# Side-chain changes in a minibinder against an archaeal VapC toxin

The target is an archaeal VapC family toxin from a type II toxin-antitoxin system. Its site is a helical surface where leucines and alanines lie among polar and charged side chains. The chemical problem for this 78-residue minibinder is to cover the nonpolar patches without stranding the polar groups between them. All structures and binding outcomes here are predictions, with no affinity measurement behind them.

Target sequence: MALVGCLDTRFYFAHAQDEASWTRKVVNEASHRGSLIVSSTITIAELVSAMGTTAGLETTQLRVNSARLAGVNFIPLSEKIASKAGEMILKNSDLPLADAVIAATALDLTRGRVYTDDPHFQKITGIHVVWGRT

Starting binder: MKEKIKEITEQYLDMRGFSPSQYRLDIYDGGGKLNVDVEFFNKAATEADMEKIKKDLLDLWSPFFLDPEEAAKITVKN

Computed backbone of the complex, before any changes:
Amino acid sequence: MALVGCLDTRFYFAHAQDEASWTRKVVNEASHRGSLIVSSTITIAELVSAMGTTAGLETTQLRVNSARLAGVNFIPLSEKIASKAGEMILKNSDLPLADAVIAATALDLTRGRVYTDDPHFQKITGIHVVWGRT
Amino acid sequence: MKEKIKEITEQYLDMRGFSPSQYRLDIYDGGGKLNVDVEFFNKAATEADMEKIKKDLLDLWSPFFLDPEEAAKITVKN
Repeated sequence: MALVGCLDTRFYFAHAQDEASWTRKVVNEASHRGSLIVSSTITIAELVSAMGTTAGLETTQLRVNSARLAGVNFIPLSEKIASKAGEMILKNSDLPLADAVIAATALDLTRGRVYTDDPHFQKITGIHVVWGRT
Repeated sequence: MKEKIKEITEQYLDMRGFSPSQYRLDIYDGGGKLNVDVEFFNKAATEADMEKIKKDLLDLWSPFFLDPEEAAKITVKN
């Protein structure tokens, strides 16, 4: 099954909690030819800052590396993506920068599909929020 | 997959302070599962270490499996 999607921090929390097989199905697709599962490198910053206090910095970095080895592509913040994120904030000044970067990454690479439960994404033109299913 | 599991497992053990000379790591297919055996030499790991290592490794391997407990079997001993 070919799947495209951008994973935000909320997805990683759900995956770490082992609460639903749907998150494991999404990550498992990262290794399949024809599928493209990505995260922005800004999500690494969010994971380290959020999980580092409880799980420790090195443990959090290992979890990121495990996702990468499983096939998740971590996309750097390019000038193109940064400019697009800024445009989104001009249109909606309440949009957090990290969400704008993640949304811009998804528009560029995953046809706007974002795996998140964060309602900020629902207001962004071209973004398709996915949660609880592949 | 075996190489990737080996890599993340070795990185984890290094993080915990174990050098490659203190253990043997064997990864092989058997019984419909991926088997991962960690054997510490000379009582290098405490019993508490071994239980924590087993739990942490299953967690770290989760991106590779739909169900880590069904797909993999980890053995940690001293």

Each variant mutates the binder and is compared with the incumbent, the best design up to that point.

## F65V

Binder F65, in a loop, only grazes target R24. Valine is predicted to be strongly deleterious, and the starting design stays. The variant cannot be placed reliably on the target. So faint a contact does not explain this, though the ring may support the loop itself.

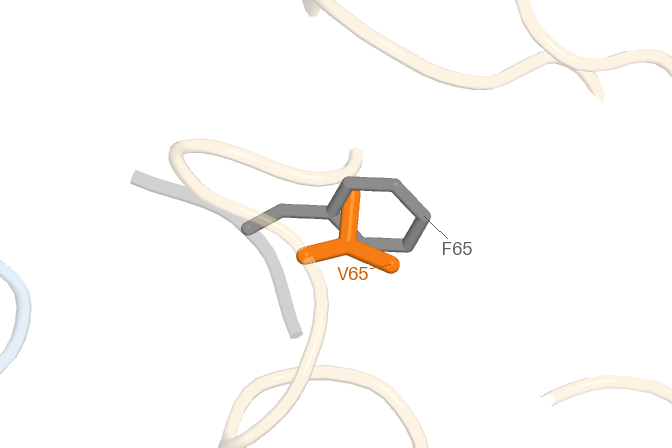
F65V overlaid on the earlier pose, with the old side chain gray, the new one orange and no target residue (blue in these close-ups) near enough to draw. These views use one predicted model apiece and draw its polar contacts as dashes; a bond that most other predictions lack is treated as absent in the text.

## P63D

Binder P63, in helix 2, rests against target H15, S66 and A67. With aspartate, predicted binding is essentially unchanged, so proline stays. The carboxylate hydrogen-bonds to target H15 and S66, but the cost of shedding its water may cancel that gain.

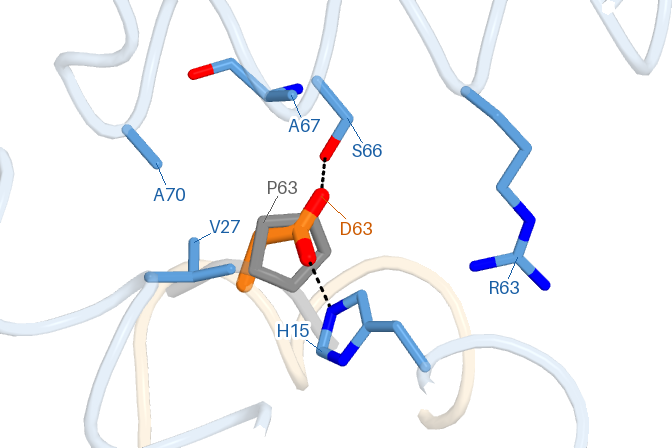
P63D with target H15, V27, R63, S66, A67 and A70.

## P63F

Phenylalanine replaces the same proline beside target H15, S66 and A67. This variant is predicted to bind far better and becomes the incumbent. The ring keeps those neighbors and also reaches target Y12 and R63. It probably fills space that proline leaves empty, outweighing a lost backbone hydrogen bond from binder L60 to target S66.

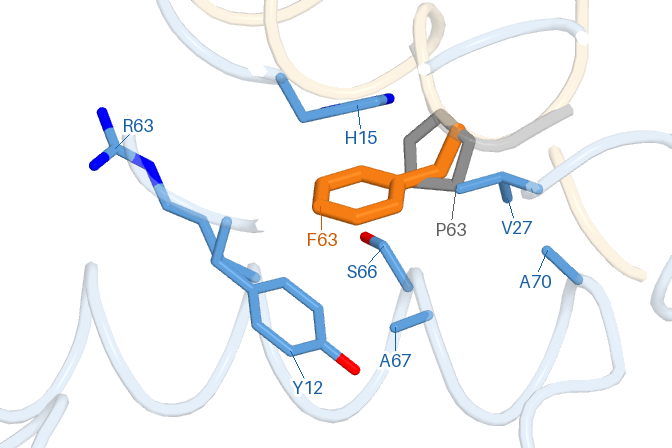
P63F with target Y12, H15, V27, R63, S66, A67 and A70.

## Y12H

The binder's Y12, in helix 1, leans on target L62. Histidine is computed to be unfavorable and is dropped. It still touches that leucine, but a smaller, more polar ring is presumably a poorer cover for it.

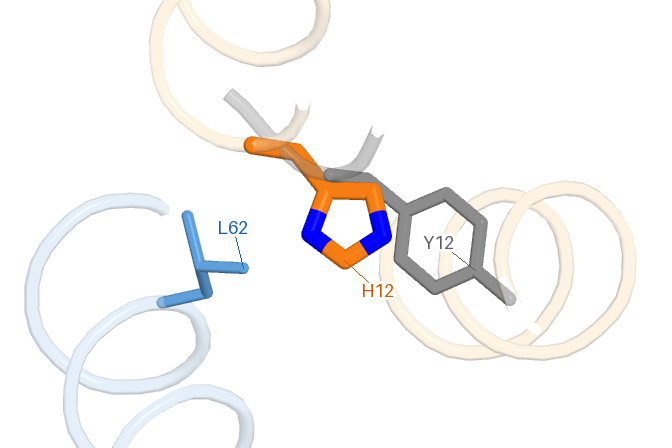
Y12H beside target L62.

## I8H

Binder I8, in helix 1, contacts target N65, S66 and L69. Predicted binding is improved with histidine, which is carried forward. The imidazole lies against target S66 and L69 and hydrogen-bonds to the serine. That pairing, impossible for isoleucine, may offset the hydrogen bonds lost by binder K4 and Q11.

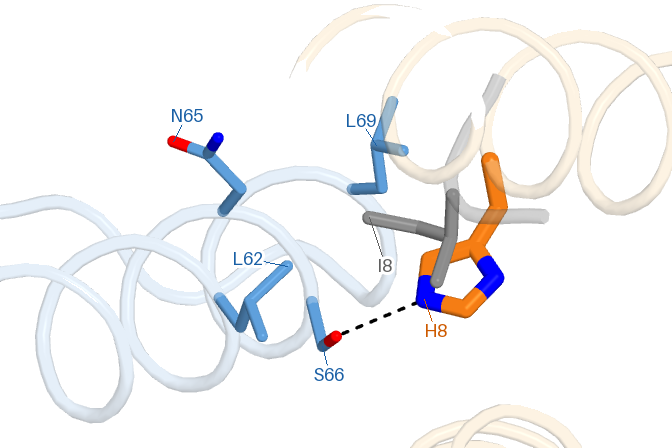
I8H with target L62, N65, S66 and L69.

## F63K

Binder F63 sits among target Y12, H15, V27, R63, S66 and A67. With lysine, the design is much less likely to bind, by the model, so phenylalanine stays. Lysine makes hydrogen bonds to target H15 and A16 but brings a positive charge close to target R63. Repulsion and the loss of aromatic packing probably both contribute.

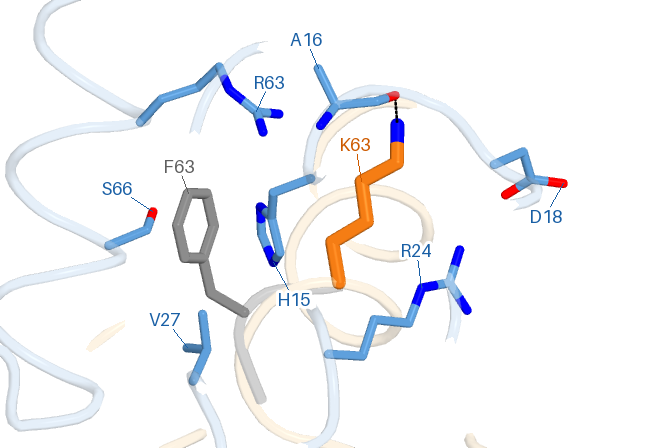
F63K with target H15, A16, D18, R24, V27, R63 and S66.

## E7G

Binder E7, in helix 1, lies against target L69. Glycine is predicted to be highly deleterious and is discarded. The position no longer keeps hold of the target, and glycine's flexibility may also loosen the helix.

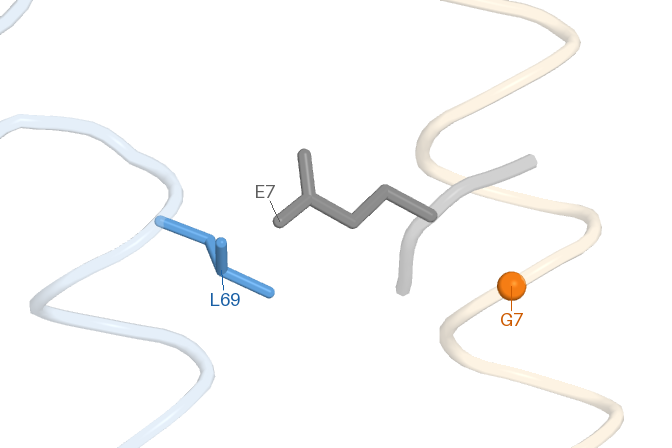
E7G near target L69.

## K43G

Binder K43 is a loop residue with no lasting target contact. Glycine is predicted to be neutral, as fits a position off the interface, and the incumbent stands.

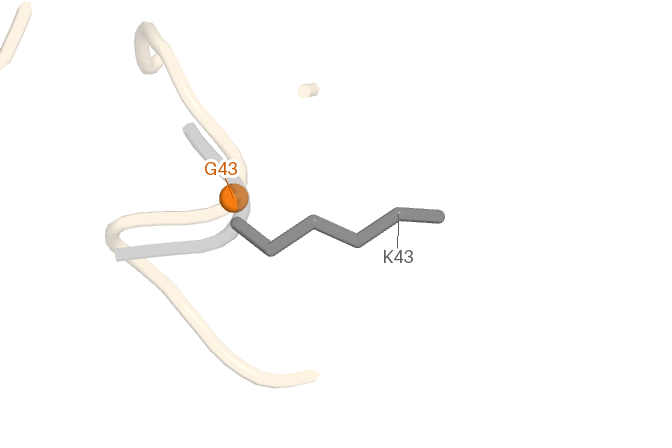
K43G, with no target residue close enough to draw.

## E7I

Isoleucine replaces binder E7 next to target L69. Predicted binding is sharply reduced, and glutamate stays. No dependable bound arrangement emerges, so the contacts offer no explanation. Glutamate favors helices more than either glycine or beta-branched isoleucine does, and its charge may also matter.

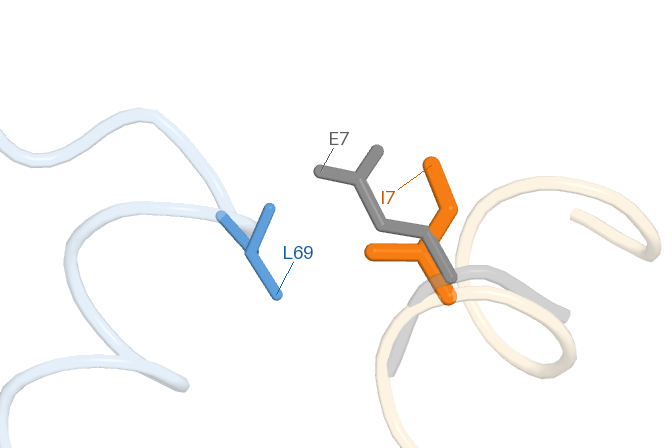
E7I near target L69.

## L60F

Binder L60, in helix 2, touches target L62 and R63. The phenylalanine variant is predicted to bind much worse and is set aside. Its partners are the same, so they do not account for the drop; the rigid ring may fit less well between the helices.

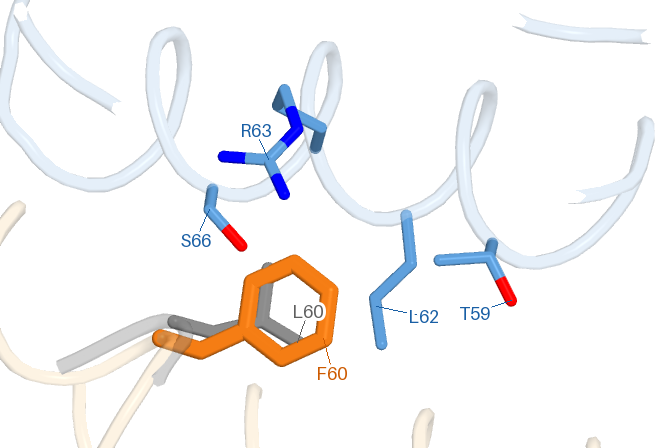
L60F with target T59, L62, R63 and S66.

## F64W

Binder F64, in helix 2, covers target S66, L69 and A70. Tryptophan is computed to be very unfavorable and is not kept. The model finds no convincing placement for the binder, perhaps because the indole is too large for this spot.

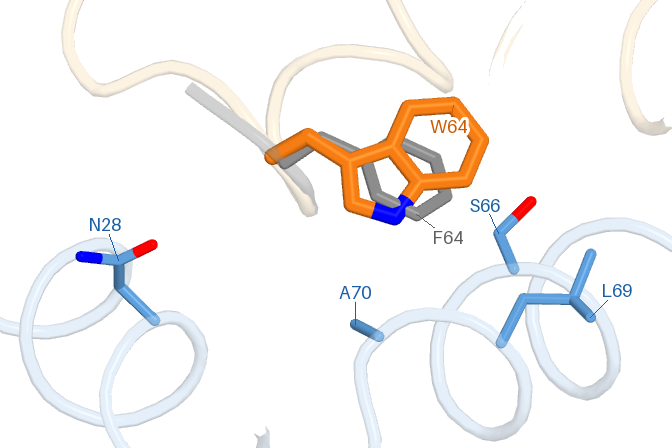
F64W with target N28, S66, L69 and A70.

## Y12F

This mutation removes the hydroxyl from binder Y12, the neighbor of target L62. Predicted binding is about the same, and tyrosine stays. Phenylalanine preserves the leucine contact. Together with the histidine result, this suggests that the six-carbon ring matters and the hydroxyl is dispensable.

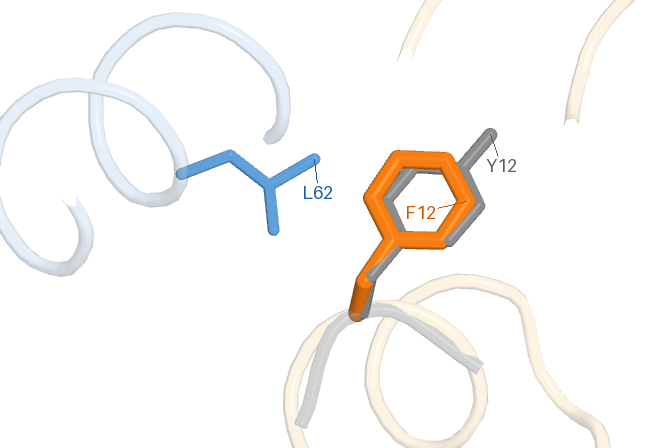
Y12F beside target L62.

## F64Y

Tyrosine adds a hydroxyl to binder F64, over target S66, L69 and A70. The variant is far less likely to bind, by the model, and the incumbent remains. Its docking is again uncertain. Both replacements add bulk and a polar group, which a snug, largely nonpolar spot may not accept.

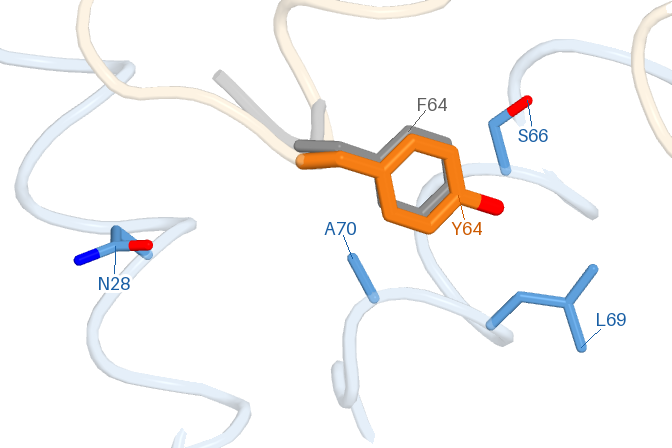
F64Y with target N28, S66, L69 and A70.

## Q11Y

In the incumbent, binder Q11 in helix 1 only brushes target N65 and L69. Tyrosine is predicted to be beneficial, giving a new incumbent. Its ring settles against target L62 and N65, probably covering surface that the flexible glutamine leaves exposed.

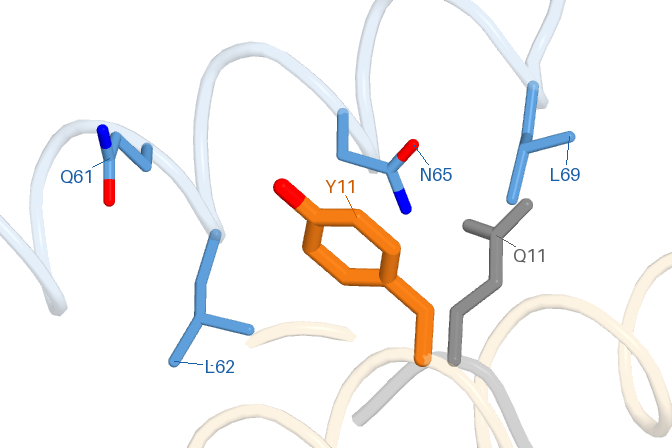
Q11Y with target Q61, L62, N65 and L69.

## L60V

Valine shortens binder L60, which meets target L62 and R63. Predicted binding is greatly reduced, so leucine stays. Valine keeps both partners and adds target S66, while binder K52 and D56 gain hydrogen bonds to target T59. However, the salt bridge from binder D59 to target R63 disappears, suggesting that the helix shifts. Given the phenylalanine result too, leucine's particular shape seems to matter.

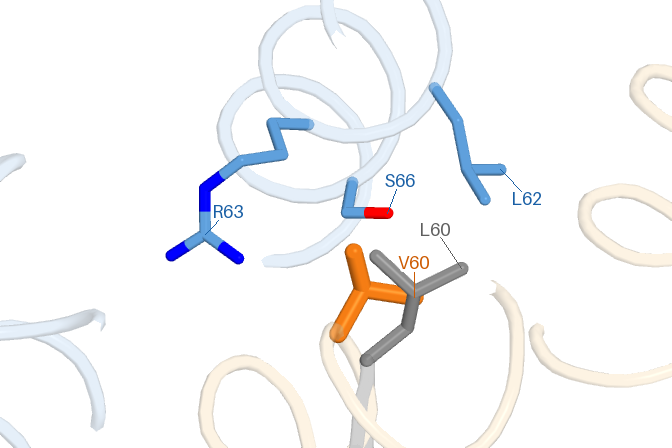
L60V with target L62, R63 and S66.

## S62T

Binder S62, in helix 2, makes a backbone hydrogen bond with target H15 and touches target R24. Threonine is predicted to be severely deleterious and is not adopted. No trustworthy complex is available to show why, but the extra methyl may crowd the site or distort the helix.

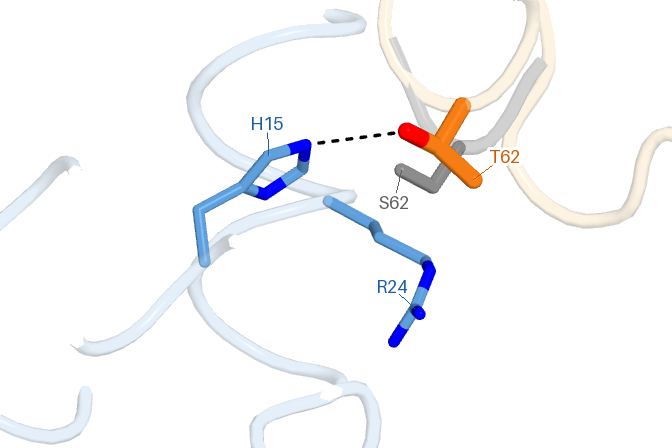
S62T with target H15 and R24.

## H8A

Binder H8 hydrogen-bonds to target S66 and touches target L69. The alanine variant is predicted to bind far worse, so histidine stays. The methyl only skims target L62, S66 and L69. Losing both the hydrogen bond and the packing is the likely cause.

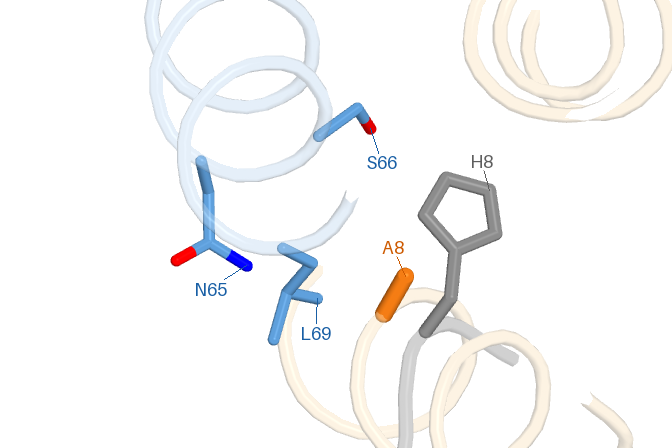
H8A with target N65, S66 and L69.

## The final design

The best design carries I8H/Q11Y/P63F. It is predicted to bind far better than the start, and its interface is modelled with confidence.

Final binder: MKEKIKEHTEYYLDMRGFSPSQYRLDIYDGGGKLNVDVEFFNKAATEADMEKIKKDLLDLWSFFFLDPEEAAKITVKN

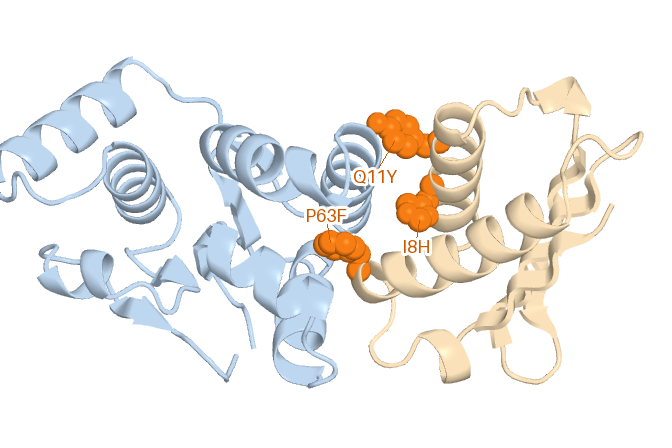
The final complex, with the target pale blue, the binder pale orange and the side chains that differ from the start as orange spheres.

## What this target wants

The predictions favor two binder helices covering the target surface from L62 to A70. On helix 2, they favor phenylalanine at 63, reaching target Y12 and H15, and phenylalanine at 64, over target L69 and A70. Leucine suits binder position 60 and serine suits 62. Binder D59 pairs with target R63, although that aspartate is never varied.

On helix 1, they favor histidine at 8 to hydrogen-bond with target S66, tyrosine at 11 and either tyrosine or phenylalanine at 12 to cover target L62, and glutamate at 7 beside target L69.

The model disfavors a positive charge near target R63, larger rings at binder 64, phenylalanine or valine at 60, and the beta-branched replacements tried at 7, 62 and 65. It also disfavors trimming binder 7 or 8 to a minimal residue, and histidine at 12. Added aromatic surface is predicted to help only where there seems to be room for it.